# Minibinder design against a DUF305 domain-containing protein from Burkholderiales

Target sequence: MKNTSHKIILIASTAFFCFGVAAQTKATDPHAGHGSHAGHSSSASSTETATTSTKKYQQINDNMHKSMDIKFTGDADKDFLAAMIPHHQGAVDMAEVVLQHGKNPKIRQLAQEIITMQKKEIAEMKQLLKESK

Starting binder: SKEDELEFLRALIAHNRWFIRWLRRRARAAEGYPRARRIFEAPIGPYEAWAAFYEELKREVEAQ

In silico complex, binder last:
Amino acid sequence: MKNTSHKIILIASTAFFCFGVAAQTKATDPHAGHGSHAGHSSSASSTETATTSTKKYQQINDNMHKSMDIKFTGDADKDFLAAMIPHHQGAVDMAEVVLQHGKNPKIRQLAQEIITMQKKEIAEMKQLLKESK
Amino acid sequence: SKEDELEFLRALIAHNRWFIRWLRRRARAAEGYPRARRIFEAPIGPYEAWAAFYEELKREVEAQ
């Protein structure tokens, strides 16, 4: 049991560390701007032709929020893993959408990294769920 | 295509911010259970760093 707890904390940190390490070795531009509240309250009356991508992102978010609205069992390991899997899947799904239409190489590289690393983490978390019965 | 990339980044930022709030709610619900609280708190800092990185990247794309 102690090994499982350690692995779960490691997985939570690894999801960031894999990408954070890449960001750390590439660039550290601390020109933190502002951006305090770009609360863009543009009254949203947007066009009737919200892009197909916009609808896909909304559907991905809605599905993810539903899947993460789990009933907690009181077992923190299982509850965390059960919520983290759909959270990761949502990020993978968003990355797949942008690869269909996005052309910016930096954004495409980010999307590929998200898909590669988070699919591995999903597989690891599913295995940990099996082991923690 | 620029708009596609911005939509992706906006969605990713919103996704991370929602998840940070979810983690905080779970950690608060686990008060009195230090190990459970630690599990839900551990990712908060990393996801805040991810959100800040995505916001910076969004600004770079907007400037292009």

All structures and binding outcomes here are computed predictions, not laboratory measurements.

## 1. S1D/W18E

The binder's Ser1 grazed target residues His101 to Lys103, while Trp18, in its first helix, lay against the target's His65 and Met68. The pair was predicted to be tolerated, and the baseline stayed. Asp1 made no lasting contact. Glu18 lost Met68 but hydrogen-bonded to the target's Asn61 and His65, perhaps offsetting the lost packing.

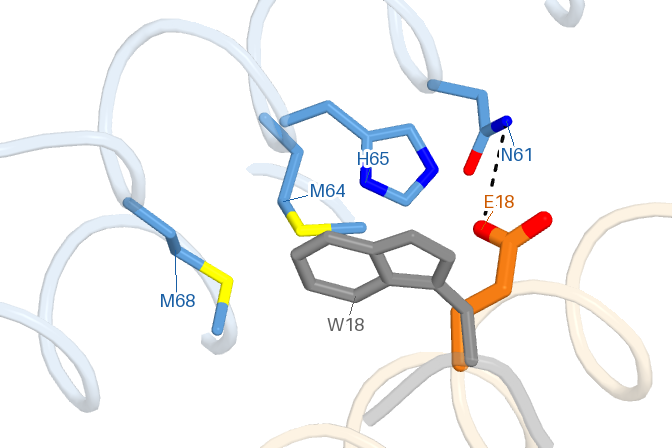
W18E beside target Asn61, Met64, His65 and Met68, with the old side chain gray, the new one orange and target residues blue. Only one of the repeated predictions is pictured each time, with dashes for its possible hydrogen bonds; the discussion ignores those that don't recur across predictions.

## 2. F8R/P46Y

Binder Phe8 sat among the target's Tyr57, Met94, Ala95, Val98 and Ile107, and Pro46, in the second helix, touched target Phe16. This variant was predicted to be severely damaging and had no reliable binding pose. Placing a charge in the nonpolar pocket was a plausible cause, although the two changes were not separated.

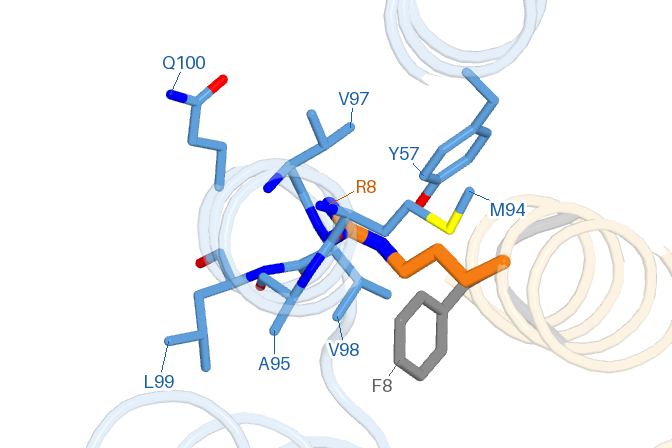
F8R overlaid on the earlier design's pose, near target Tyr57, Met94, Ala95 and Val98.

## 3. L9S/L12P

These first-helix leucines of the binder met the target's Ile107 and Ile114, respectively. Replacing both was predicted to be highly damaging, leaving the binder's position uncertain. Serine offers little hydrophobic surface and proline disrupts helical hydrogen bonding, so either could have contributed.

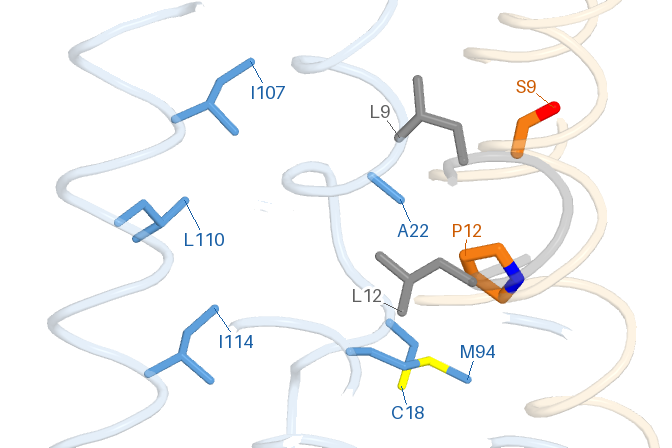
L12P and L9S with target Met94, Ile107, Leu110 and Ile114.

## 4. P46Y/L57V

In the binder's second helix, Pro46 contacted target Phe16 and Leu57 contacted target Ile107. The changes were predicted to be tolerated but were not kept. Tyr46 rested on the target's Ala15, and the shorter Val57 only just reached Ile107. Since tyrosine could be accommodated here, F8R became the likelier source of the damage in variant 2.

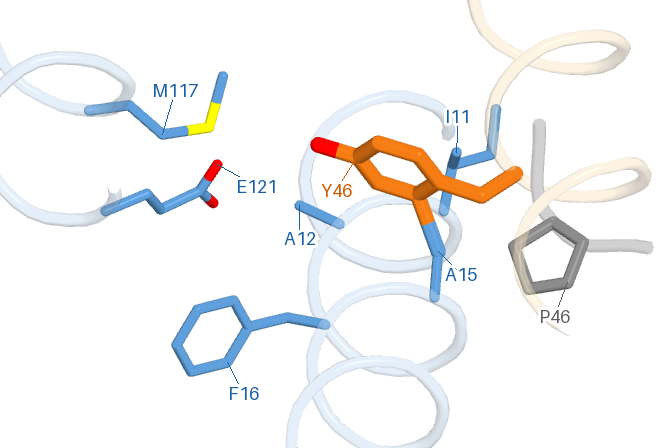
P46Y near target Ile11, Ala12, Ala15 and Phe16.

## 5. W18Y/P46D

Binder Trp18 leaned on the target's His65 and Met68, and Pro46 on its Phe16. Together the changes were predicted to be advantageous, and this became the baseline. Tyr18 kept both partners and added target Met64, while Asp46 brushed target Ala12 and Ser13. The smaller ring may have fitted better, or removing proline may have eased the helix; the credit could not be divided.

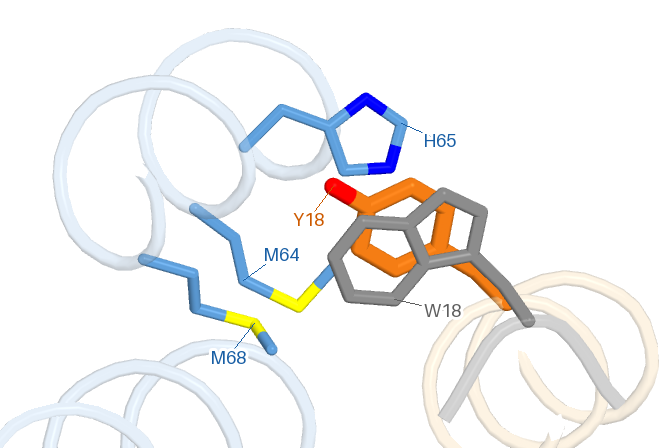
W18Y against target Met64, His65 and Met68.

## 6. A11M

The binder's Ala11 faced the target's Tyr57 and Met94 from the first helix. Methionine was predicted to be damaging. It kept both contacts and reached target Asn61, but binder Ile39 lost touch with target Ala76. The helix probably lay too close to the target here to take a long side chain comfortably.

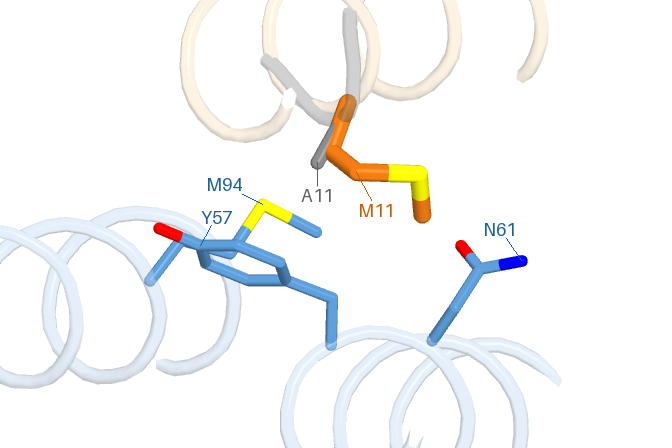
A11M with target Tyr57, Asn61 and Met94, the old binder overlaid on the new pose.

## 7. F8V/E55T

Binder Phe8 filled the pocket around target Met94, Val98 and Ile107, whereas Glu55 had no persistent target partner. The prediction was severely damaging, with no dependable pose. Valine is hydrophobic but probably too short for the ring's space, suggesting that size mattered too. Threonine, which favors helices less than glutamate, may have added to the cost.

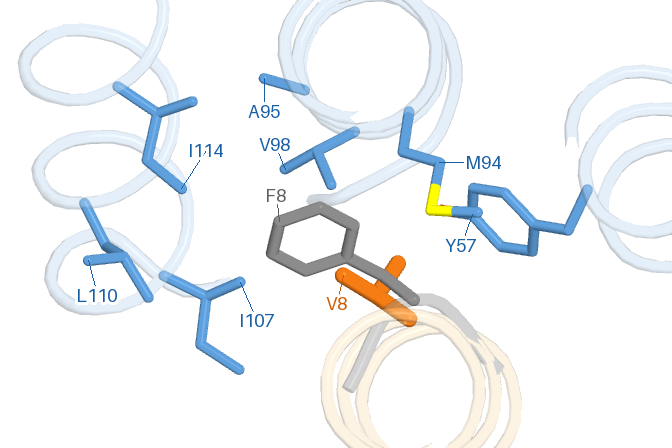
F8V among target Tyr57, Met94, Ala95, Val98 and Ile107.

## 8. H15A

Midway along the binder's first helix, His15 touched the target's Met64, Gly90, Ala91 and Met94, and both packed against and hydrogen-bonded to target His87. Alanine was predicted to be advantageous and joined the baseline.

Ala15 retained Met64 and made a backbone hydrogen bond to His87. Binder Phe8 now reached target Ala111, Leu12 reached target Ala91, and Trp22 bonded to the backbone of target Met68, although binder Glu7 lost its bond to target Thr51. Removing a bulky polar ring probably let the helix seat better, outweighing the histidine's own contacts.

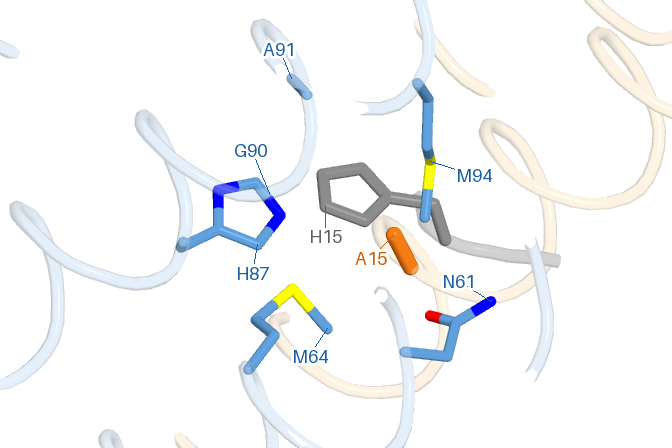
H15A facing target Met64, His87, Gly90, Ala91 and Met94.

## 9. E5R/Y47E

Binder Glu5 lay against the target's Gly102, Asn104 and Ile107, hydrogen-bonding to the loop backbone at Lys103 and Asn104. Binder Tyr47 contacted target Phe16, Met84 and His87. This combination was predicted to be strongly damaging. Arg5 lost the hydrogen bonds, probably because it cannot accept them from backbone amides, and Glu47 only skimmed His87. A polar anchor and an aromatic contact had gone together, so neither could be singled out.

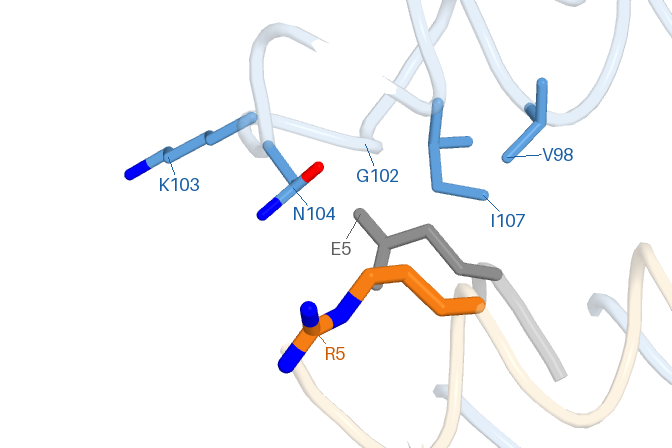
E5R beside target Gly102, Lys103, Asn104 and Ile107.

## 10. A11Y/D46M

The binder's Ala11 adjoined target Tyr57 and Met94, and Asp46 lightly touched target Ala12 and Ser13. The variant was predicted to be damaging. Tyr11 added the target's Gln58 and Asn61, and Met46 settled against its Ala12 and Phe16, so the contacts alone did not explain the result. Crowding at position 11 would agree with A11M, though D46M could have contributed.

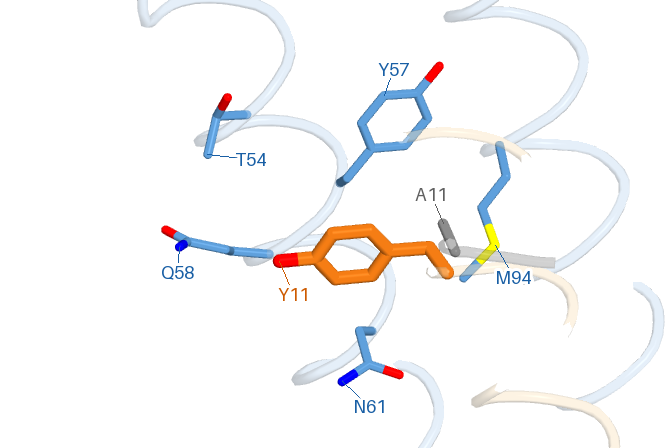
A11Y near target Tyr57, Gln58, Asn61 and Met94.

## 11. L23R/Y47W

Binder Leu23 rested on target Phe80, and Tyr47 on target Phe16, Met84 and His87. These changes were predicted to be highly damaging, and no trustworthy pose emerged. Arginine may have brought charge into a hydrophobic patch, tryptophan may have overfilled its site, or both.

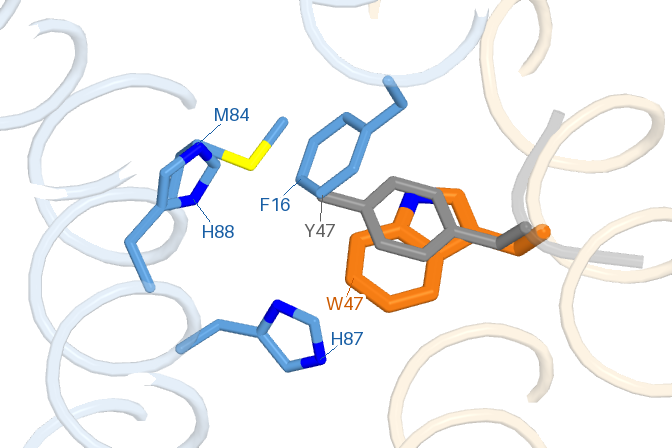
Y47W overlaid on the earlier design's pose, with target Phe16, Met84, His87 and His88.

## 12. E5D/N16D

Binder Glu5 held the backbone of target Lys103 and Asn104, while binder Asn16 made only glancing contact with target His87. The pair was predicted to be advantageous and was adopted as the baseline. Asp5 preserved the loop contacts with a shorter side chain, and Asp16 hydrogen-bonded to His87. The new bond, a less flexible anchor at position 5, or both could account for the gain.

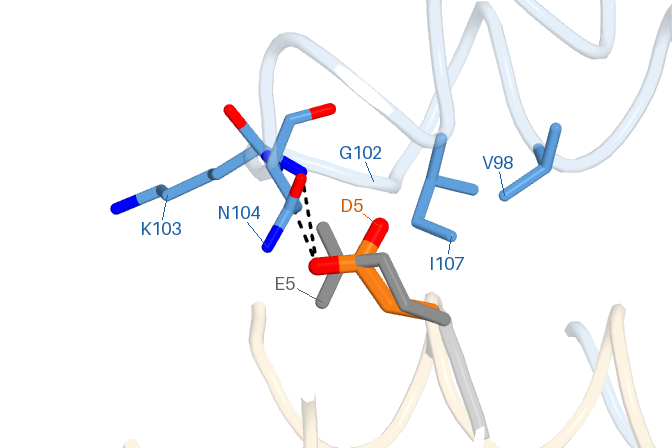
E5D beside target Gly102, Lys103, Asn104 and Ile107.

## 13. L12H/R26H

In the binder's first helix, Leu12 met target Ala91 and Ile114, and Arg26 lay along target Phe72. Histidine at both positions was predicted to be damaging. His26 kept Phe72, but His12 lost Ile114. Binder Phe8 also lost target Ala111, and Trp22 lost Phe72. A polar ring probably suited the nonpolar site at position 12 poorly, though R26H may have shared the blame.

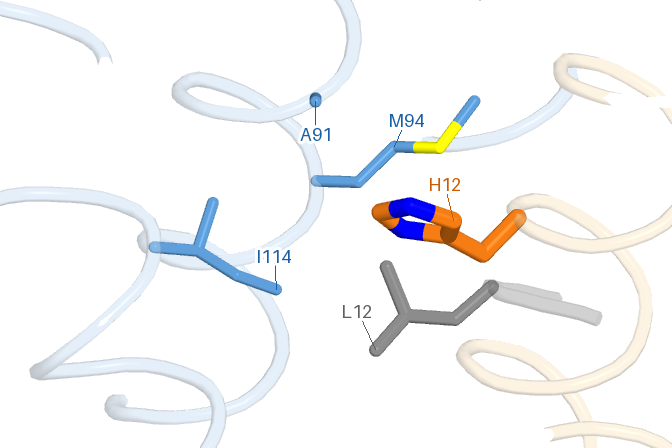
L12H with target Ala91, Met94 and Ile114.

## 14. F53H/K58I

Neither Phe53 nor Lys58, both in the binder's second helix, made steady contact with the target in this baseline. The variant was predicted to be tolerated and was not carried forward. The new side chains also stayed clear of the target, which probably explained the neutral result.

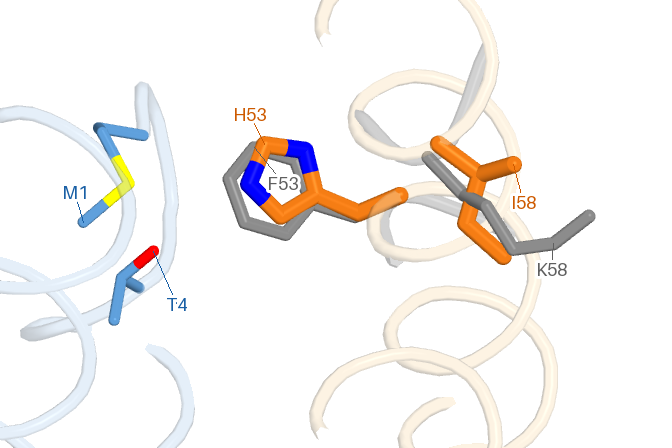
F53H and K58I with target Met1 and Thr4, the old binder overlaid on the new pose.

## 15. W22R

Binder Trp22 nestled among the target's Met68, Ile70, Phe72 and Ala83 and hydrogen-bonded to the Met68 backbone. On its own, arginine was predicted to be severely damaging. It kept the hydrogen bond but lost the packing, and the binder shifted on the target. The broad hydrophobic face of the indole therefore appeared essential to this site.

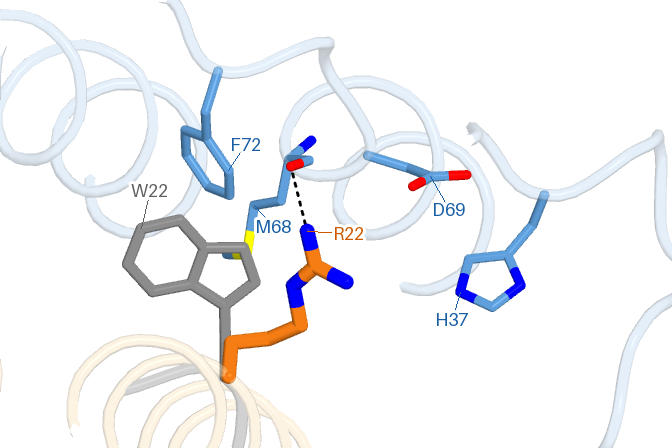
W22R near target Met68, Asp69 and Phe72, the old binder overlaid on the new pose.

## 16. L12V/F40K

The binder's Leu12 contacted target Ala91 and Ile114, and its Phe40 covered target Ala76 and Phe80. The prediction for the pair was strongly damaging. Val12 touched target Met94 instead, and Lys40 found no lasting partner. Binder Arg35 also lost its hydrogen bond to target Ser5 and its salt bridge with target Asp77. Weaker hydrophobic packing on both helices was the likely cause.

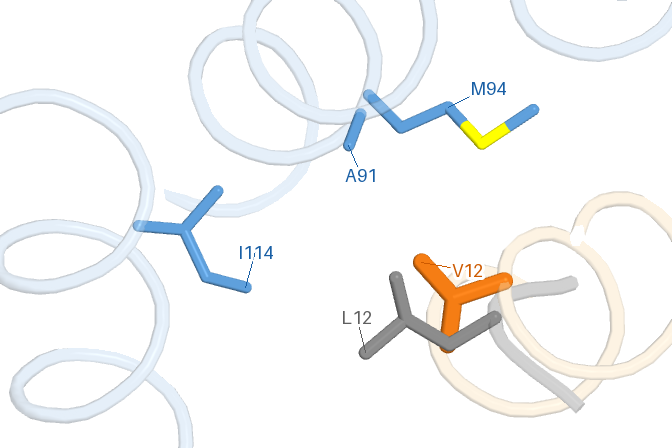
L12V with target Ala91, Met94 and Ile114.

## 17. E56Q

Glu56, in the binder's second helix, had no regular target partner. Glutamine was predicted to be tolerated, leaving the baseline unchanged. It made no steady contact either, so the charge here seemed to matter little.

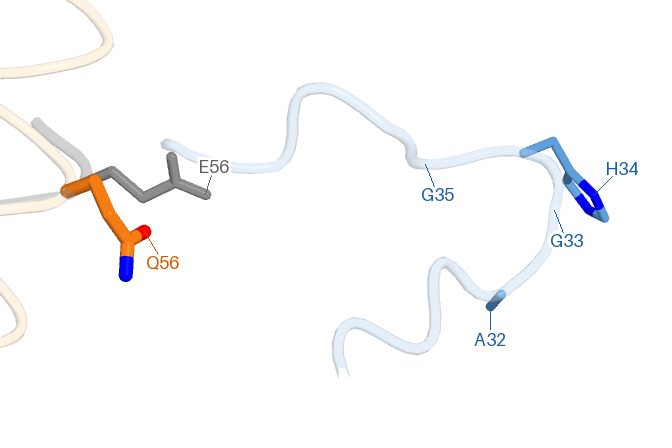
E56Q with target Ala32, Gly33, His34 and Gly35.

## 18. Y47F

Binder Tyr47 lay against the target's Phe16, Met84 and His87. Removing its hydroxyl was predicted to be tolerated, and the baseline kept tyrosine. Phe47 held the same partners, suggesting that the ring did the work.

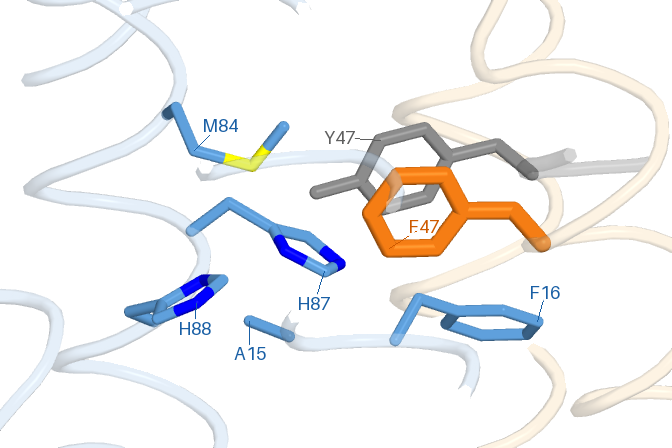
Y47F among target Phe16, Met84, His87 and His88.

## 19. F40V/E62S

Binder Phe40 sat against target Ala76 and Phe80, while Glu62 was away from the interface. This variant was predicted to be damaging. Val40 scarcely reached Phe80, and Ser62 stayed out of contact. As in variant 16, binder Arg35 lost target Ser5 and Asp77, and a new salt bridge from binder Arg26 to target Asp79 did not compensate. The large ring probably helped position this end of the binder, though its loss was never tested alone.

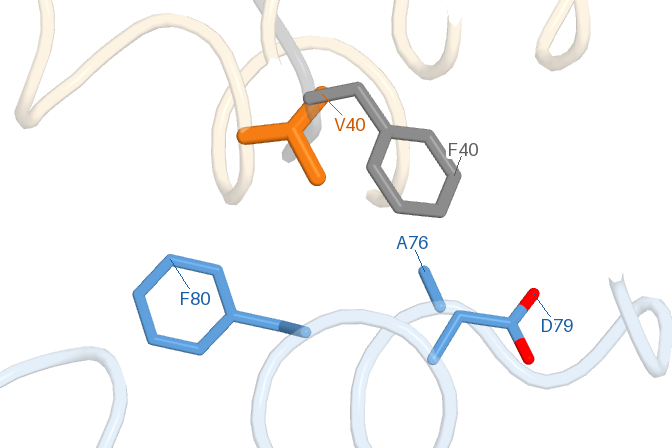
F40V beside target Ala76, Asp79 and Phe80.

## The final design and the target's preferences

The best design was variant 12, combining E5D/H15A/N16D/W18Y/P46D. It was predicted to bind far better than the starting binder, and its interface was modelled with confidence.

Final binder: SKEDDLEFLRALIAADRYFIRWLRRRARAAEGYPRARRIFEAPIGDYEAWAAFYEELKREVEAQ

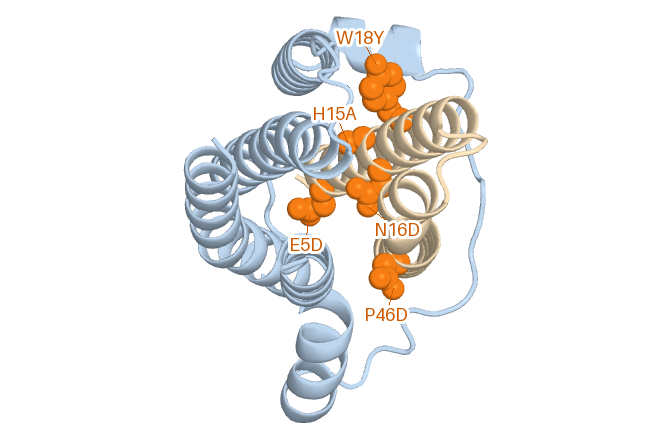
The final complex, with the target pale blue, the binder pale orange and the side chains that differ from the start as orange spheres.

The predictions favored large hydrophobic anchors on the binder: Phe8 in the target's pocket around Met94, Val98 and Ile107, Trp22 between its Met68 and Phe72, and Phe40 on its Phe80. Binder Leu12 suited target Ala91 and Ile114, and either tyrosine or phenylalanine served at binder position 47. Only the importance of Trp22 was shown by a single change; the others were inferred from pairs.

Between the anchors, the predictions favored alanine at binder positions 11 and 15, where larger residues made more contacts yet fared worse. Favored polar features, each introduced as part of a pair, were binder Asp5 at the target's Lys103–Asn104 backbone, Asp16 at its His87, and Tyr18 by its His65 and Met68. Binder positions 53, 56 and 58 accepted the changes tried. The changes to avoid, by these predictions, were charging or shrinking the hydrophobic anchors, adding bulk at positions 11 and 15, and probably placing proline within the first helix or arginine at position 5.